Nanobody swaps against the ribosomal silencing factor RsfS

Target, RsfS from Bacteroidota: MNDKTRTLTDAIVRAMQDKKAARIVSLDLGSLDGSICDTFVICNADSTTQVAAIAAGVEEGTVKELGEKPWRVQGLDNALWVAMDYGDVMVHVFQTEMRDFYRLEELWADAPATEYTSEY

Starting nanobody (VHH): EVQLVESGGGLVKPGGSLRLSCAASGFNFSGSAMAWFRQAPGKEREFVSAIGIGDSANYADSVKGRFTISRDNAKNSLYLQMNSLRAEDTAVYYCARLHPGFGDSLELLASYWGQGTLVTVSS

Backbone model:
């Protein structure tokens, strides 16, 4: 993970923590064969209103700290699974039941994972 | 060249069983997450099951308890054991490789689709 990716990941995680996101995890995907991104950052919240607030907070926080906007955002219409594309970093904000169903991080279980506290 | 070739489809009576296979080549199969999708005539393609690198599996609610996904990394093969088949399981079944990437659905993370194998469940 290069310094730019680490700096962006840290800002995303701080924004998630500020919005009280649950189960914040980053996956280092740069070690995986065929990966097109370096990092997933994943979290969840119990309501779709909270999911949308976290997504907005992540964008707001990365703009404030780094001047970085996501290239594209998808899933805000129902806020069950919101994806935010920062290029080398992909943000996934799930409603809790949707996270438990998909278990996205388990698909690439050999990727190094970092768990973050929900209240930093 | 990446190839995924599905087989094992056919005609089966309700309550019966089939085992689908997907032969993979041209990529690191053991280092890949894999999935089965299906598409019934006139319907959207839907998720059936996925299996991760560490063999963790998940299933759509409509097939949970009846279908079992598995893999054999030595043979570069993905399998779907389908039991207690119902008429609504009639579809073309596709295997796909799952990539880490951008998307808010498993289908958006899927690539290298096979040609599909037809399963027909009928009396």
């Amino acid at each position: 993970m290069n310094d730019k990716t680490r700096t962006l990941t840290d800002a995303i995680v701080r924004a998630m923590q500020d919005k009280k996101a649950a189960r914040i995890v980053s996956l280092d995907l740069g070690s995986l064969d065929g990966s097109i991104c370096d990092t997933f950052v994943i979290c969840n919240a119990d309501s779709t209103t909270q999911v949308a607030a976290i997504a907005a907070g992540v964008e707001e926080g990365t703009v404030k700290e780094l001047g970085e906007k996501p290239w594209r955002v998808q899933g805000l219409d129902n806020a069950l699974w919101v994806a935010m594309d920062y290029g080398d970093v992909m943000v996934h904000v799930f409603q809790t039941e949707m996270r438990d169903f998909y278990r996205l991080e388990e698909l690439w279980a050999d990727a190094p994972a970092t768990e973050y506290t929900s209240e930093y | 060249e990446v190839q995924l070739v599905e087989s094992g489809g056919g005609l089966v009576k309700p309550g019966g069983s089939l085992r689908l296979s997907c032969a993979a080549s041209g990529f690191n199969f053991s280092g890949s997450a894999m999935a089965w999708f299906r598409q019934a005539p006139g319907k959207e393609r839907e998720f059936v099951s996925a299996i991760g690198i560490g063999d963790s599996a998940n299933y759509a609610d409509s097939v949970k308890g009846r279908f079992t996904i598995s893999r054999d990394n030595a043979k570069n093969s993905l399998y779907l054991q389908m039991n207690s088949l119902r008429a609504e399981d009639t579809a073309v079944y596709y295997c796909a490789r799952l990539h880490p990437g951008f998307g808010d659905s498993l289908e958006l993370l899927a690539s290298y689709w096979g040609q599909g194998t037809l399963v027909t469940v009928s009396s």

The site on RsfS spans a loop running from L29 to C37, strands carrying F40, Q74, W81 and M90, and a partly helical stretch from F101 to D110. Both chains are numbered sequentially, without an antibody numbering scheme.

All structures and effects on binding come from prediction, so they are plausible estimates rather than measurements. Each mutant is built on and compared with the working design, the best so far, which is initially the starting nanobody.

Mutant 1. Problem: What do F102→S and G103→W, neighbours in CDR3, do together? Solution: Computed binding drops sharply. Binder F102 lies across the target's strands, including Q74, A83 and M90, while G103 grazes target W81. The mutant has no reliable pose. Losing the aromatic ring, crowding the glycine's place, or both could be responsible.

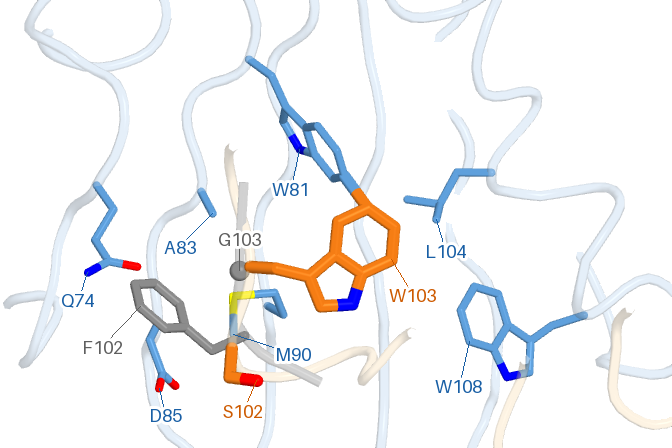
F102→S and G103→W, with old side chains gray, new ones orange and target residues, including Q74, W81, A83 and M90, blue. Dashes in these pictures mark polar contacts in a single prediction; the text goes by what most predictions agree on, which may be fewer bonds.

Mutant 2. Problem: How does N28→T in CDR1 fare? Solution: It ranks far lower. The asparagine only brushes target D33, yet the threonine mutant cannot be placed with confidence. So faint a contact does not explain the drop.

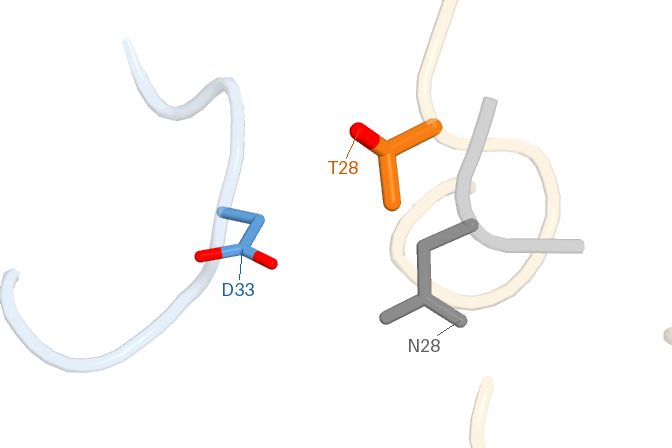
N28→T beside target D33.

Mutant 3. Problem: What follows from N28→K at the same position? Solution: The ranking is about level, and N28 stays. Lysine could in principle pair with the acidic target D33, but like asparagine it only skims that residue.

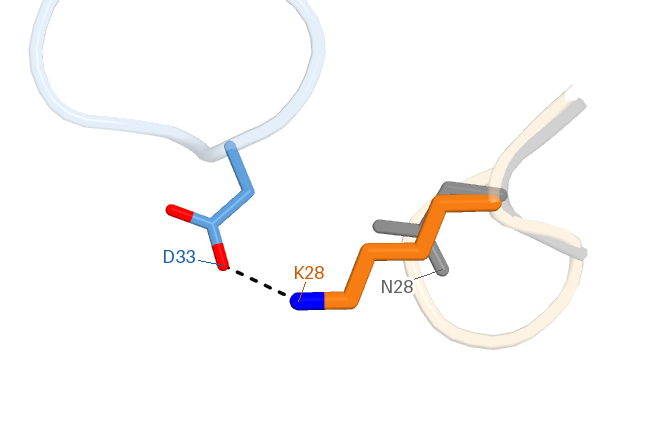
N28→K beside target D33.

Mutant 4. Problem: Where does N58→I in CDR2 rank? Solution: Far lower. Binder N58 hydrogen-bonds to the backbone of target F101 and Y102, whereas the mutant finds no dependable pose. Isoleucine's side chain cannot form such bonds, which probably accounts for the loss.

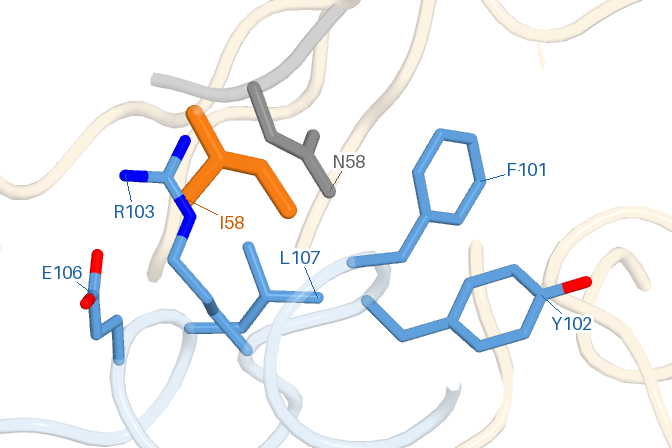
N58→I with target F101, Y102, R103, E106 and L107.

Mutant 5. Problem: What is the effect of R97→T with G101→L in CDR3? Solution: Computed binding goes down steeply. Binder R97 lightly touches target D33 and G34, and G101 sits close to target I36, C37 and F40. The mutant's placement is uncertain. Leucine may not fit where glycine does, but neither swap is tested alone.

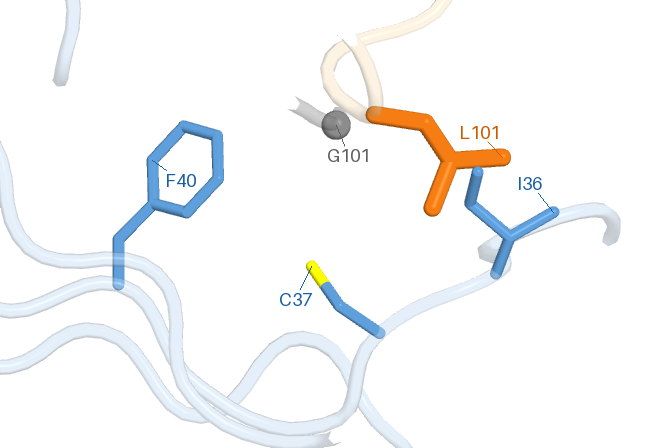
G101→L, laid onto the earlier design's pose, with target I36, C37 and F40.

Mutant 6. Problem: How does G54→R in CDR2 fare? Solution: It ranks higher and becomes the working design. Glycine has no steady partner, whereas arginine rests against target A109 and forms a salt bridge with D110. A long, positive side chain reaching this acidic residue apparently outweighs the loss of binder N58's hydrogen bond to the target Y102 backbone.

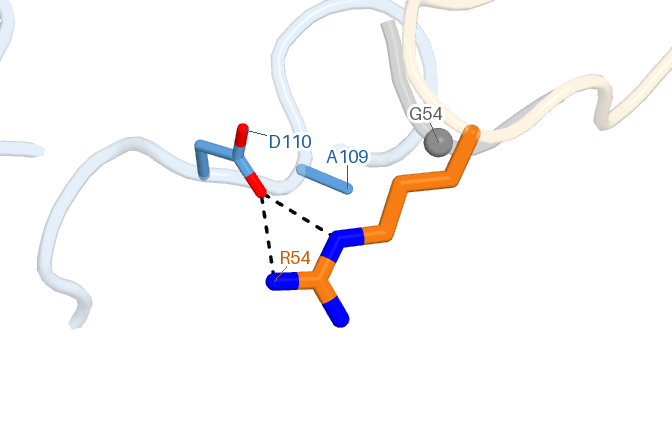
G54→R with target A109 and D110.

Mutant 7. Problem: What does L98→Y in CDR3 do? Solution: Computed binding falls a long way. Leucine sits against target L107, a hydrophobic pairing, and with tyrosine no convincing pose emerges. The larger, stiffer side chain may lack room.

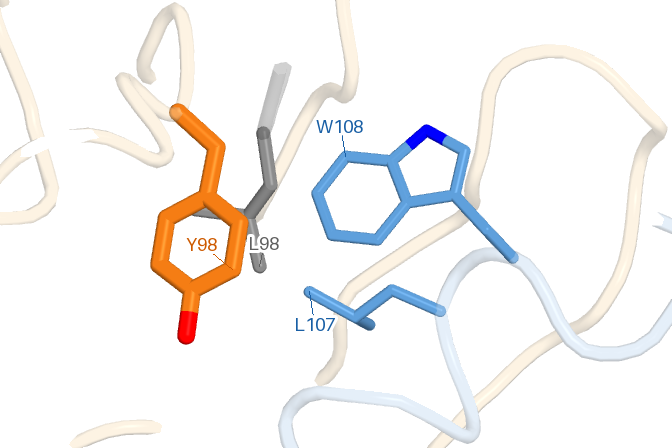
L98→Y near target L107 and W108.

Mutant 8. Problem: Where does G103→S in CDR3 rank? Solution: Far below the working design. Glycine grazes target W81, A83 and H92, while serine makes a backbone hydrogen bond to W81. Binder N58 also regains its bond to target Y102, but binder L98 loses its packing against target L107. Perhaps even a small side chain shifts CDR3, at a cost the added bonds do not repay.

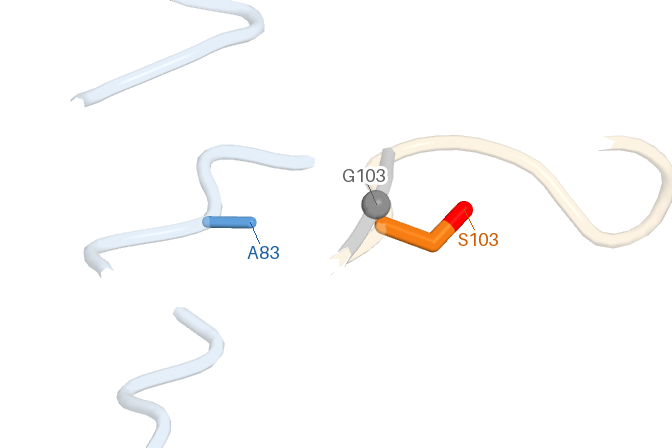
G103→S beside target A83.

Mutant 9. Problem: What follows from A57→E in CDR2? Solution: Computed binding is essentially unchanged, so A57 stays. Both residues hydrogen-bond to target R103 through their own backbone, which may be why the side chain matters little. Nearby, binder S56 trades its bonds to target R103 and E106 for a bond to the E106 backbone.

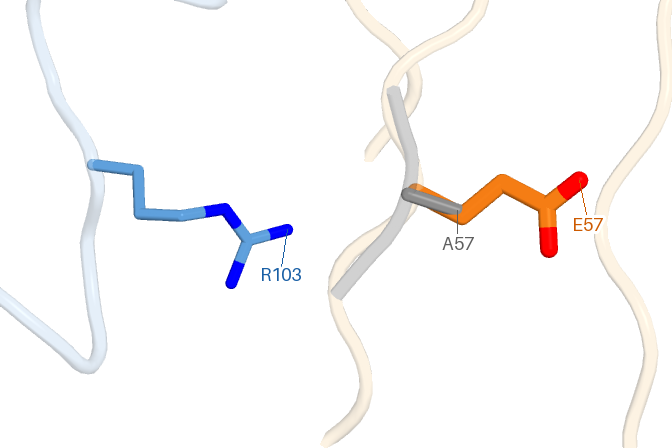
A57→E beside target R103.

Mutant 10. Problem: What is the effect of A33→L in CDR1? Solution: The mutant ranks much lower. Alanine nestles against target L107 and W108, and the leucine version cannot be reliably positioned. Leucine suits hydrophobic neighbours chemically, so its size is the likelier difficulty.

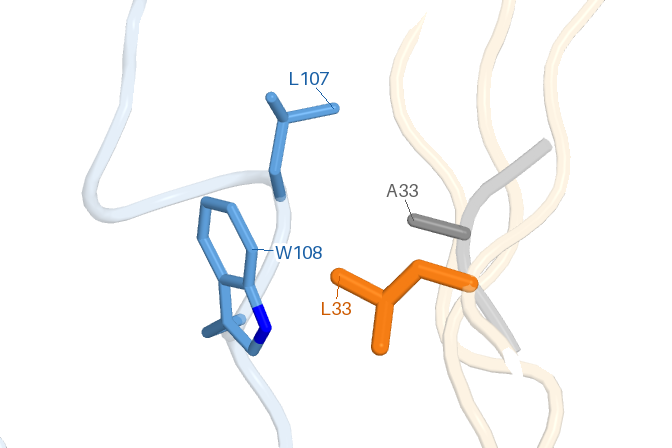
A33→L with target L107 and W108.

Mutant 11. Problem: What do A33→P in CDR1 and H99→T in CDR3 do together? Solution: Computed binding goes up, and both swaps join R54 in the working design. Proline keeps alanine's contacts with target L107 and W108, while position 99 moves from target I36 to G34. Binder S56 loses its bonds to target R103 and E106, and binder L98 loosens from target L107. Proline may stiffen its loop, or threonine may fit more easily, but the credit cannot be divided.

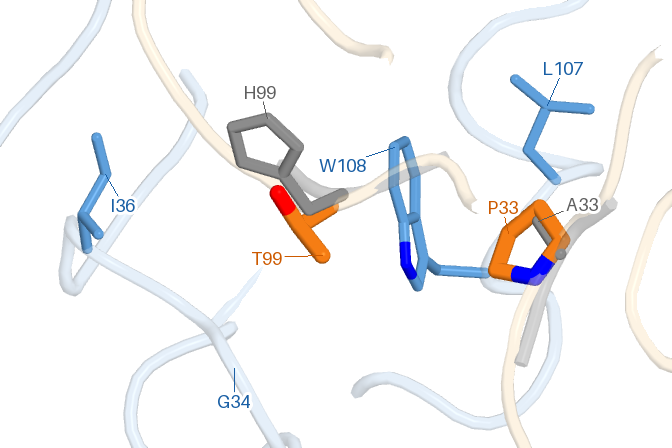
A33→P and H99→T with target G34, I36, L107 and W108.

Mutant 12. Problem: How does N28→T in CDR1 fare on this working design? Solution: It ranks about the same and is not kept. The backbone hydrogen bond that N28 now makes to target D33 fades to a light touch, and binder D104 loses its packing on target G75. The contrast with mutant 2 suggests that a swap's effect depends on the surrounding sequence, though the contacts do not show why.

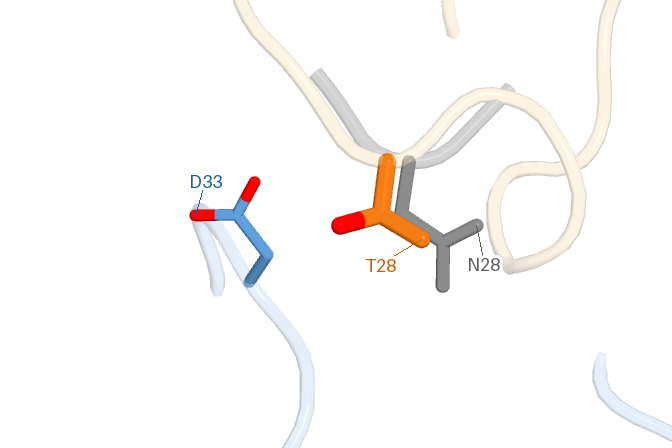
N28→T next to target D33.

Mutant 13. Problem: Where does L98→Y with S105→V, both in CDR3, rank? Solution: Much lower. Binder L98 now only brushes target L107 and W108, as S105 does target W81, and the mutant has no trustworthy pose. Mutant 7 suggests that tyrosine could suffice for the drop, leaving valine's effect unknown.

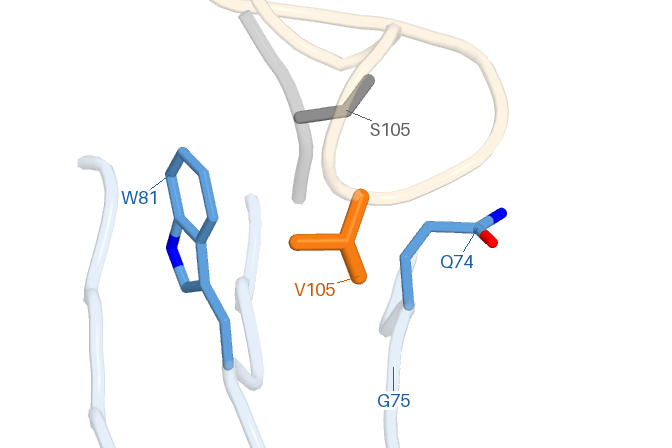
S105→V with target Q74, G75 and W81.

Mutant 14. Problem: What does P33→N in CDR1 do? Solution: Computed binding goes down heavily. Asparagine still meets target L107 and hydrogen-bonds to its backbone, but gives up proline's packing on W108. Binder I53 loses both its backbone bond to target L107 and its contact with W108. Binder L109 gains contact with that tryptophan, and binder D104 leaves target G75. A polar amide here seems to unsettle the neighbouring CDR2.

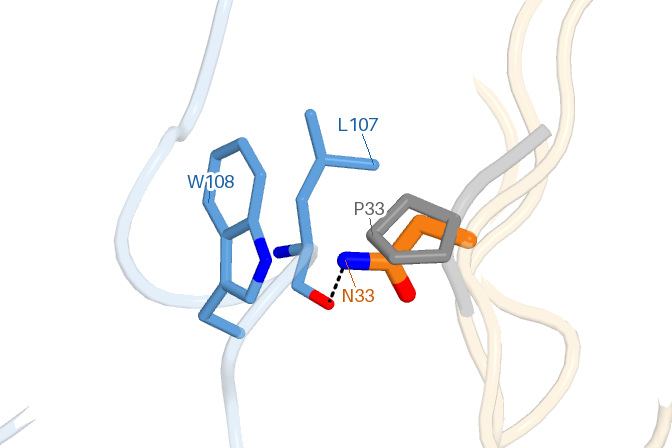
P33→N with target L107 and W108.

Mutant 15. Problem: What follows from R97→Y with P100→Q in CDR3? Solution: The pair ranks far lower. In the working design, R97 forms a salt bridge with target D33 and a hydrogen bond to its backbone, whereas tyrosine merely grazes target G34. Glutamine keeps proline's contacts with target L29, F40 and W108 and adds C37, but loses S35 and the backbone bond to I36. Either swap could loosen the modelled hold on this target loop.

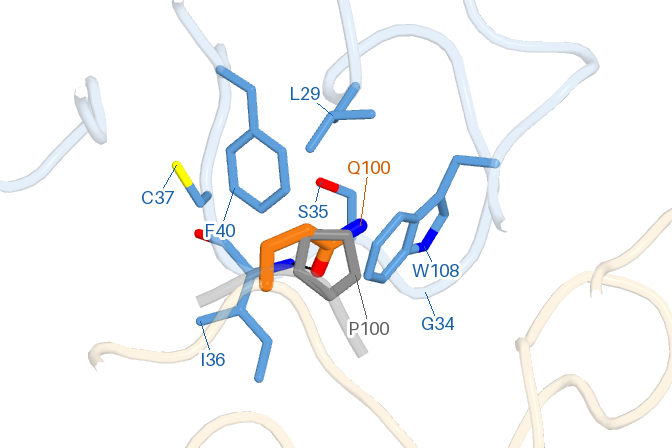
P100→Q among target L29, G34, S35, I36, C37, F40 and W108.

Mutant 16. Problem: What is the effect of L106→Y in CDR3? Solution: Computed binding goes down. Leucine leans on target Y102. Tyrosine keeps that contact, hydrogen-bonds to the Y102 backbone and reaches target L107, while binder D104 slips off target G75. The ring may nudge CDR3 aside, but the contacts do not clearly explain the decline.

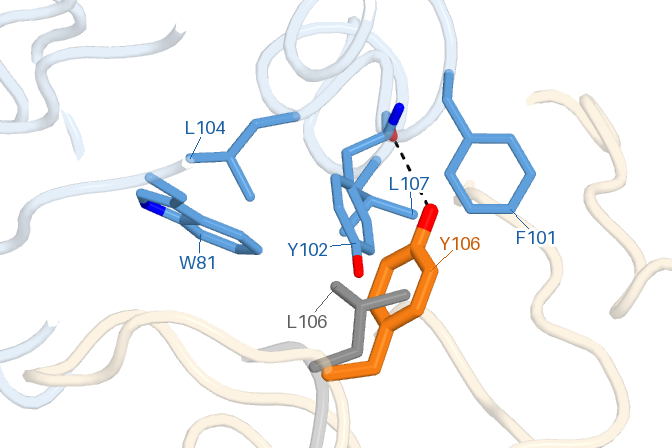
L106→Y with target W81, F101, Y102, L104 and L107.

Mutant 17. Problem: How does T99→V in CDR3 fare? Solution: The ranking holds roughly steady, and T99 stays. The two side chains have similar shapes and both rest on target G34, so threonine's hydroxyl appears dispensable.

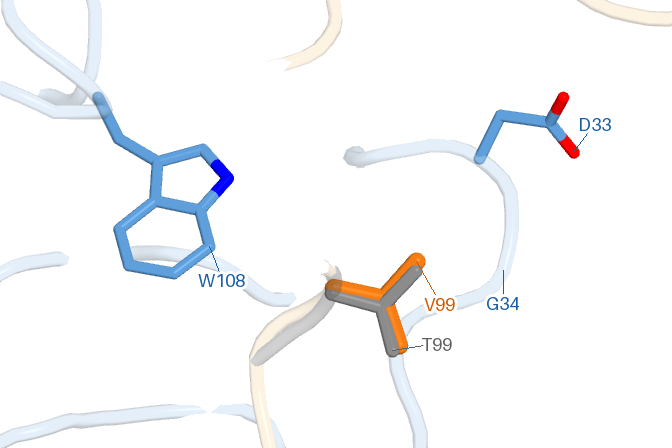
T99→V with target D33, G34 and W108.

The best design overall carries G54→R, A33→P and H99→T and ranks far higher than the start, with a confidently predicted interface.

Its sequence: EVQLVESGGGLVKPGGSLRLSCAASGFNFSGSPMAWFRQAPGKEREFVSAIGIRDSANYADSVKGRFTISRDNAKNSLYLQMNSLRAEDTAVYYCARLTPGFGDSLELLASYWGQGTLVTVSS

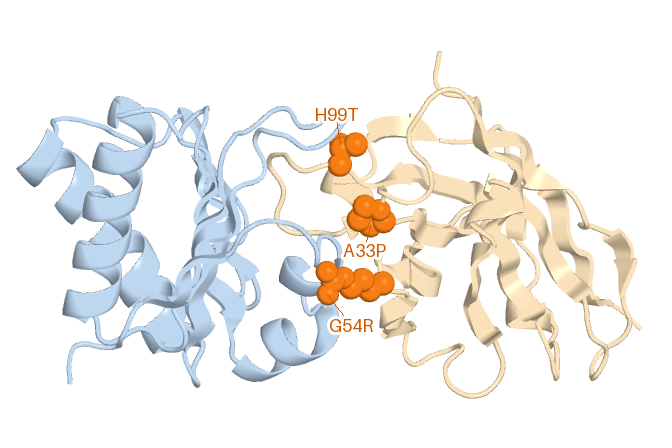
The final complex, with the target pale blue, the binder pale orange and side chains that differ from the start as orange spheres.

Against RsfS, the predictions favor hydrophobic packing framed by backbone hydrogen bonds and salt bridges. In CDR3, the binder's aromatic F102 covers the target's strands, with D104 hydrogen-bonding to target Q74. Compact P100 sits against target L29, F40 and W108 and bonds to the I36 backbone. Along the partly helical stretch, binder P33 and I53 meet target L107 and W108, binder L106 meets target Y102, and framework F47 meets target F101.

Among polar contacts, the predictions favor arginine at binder position 54, opposite target D110, and asparagine at 58, bonding to the target backbone. Binder R97 pairs with target D33, although its contribution, like those of F102 and P100, is never isolated. Binder position 57 accepts alanine or glutamate, and 99 accepts threonine or valine.

The predictions argue against leucine or asparagine at binder position 33, where a compact nonpolar residue seems to fit, and against tyrosine in place of L98 or L106. They favor keeping glycine at 103 and, less certainly, at 101. An added hydrogen bond is no reason by itself to prefer a swap, since at binder positions 33, 103 and 106 it comes with lost packing elsewhere and lower computed binding.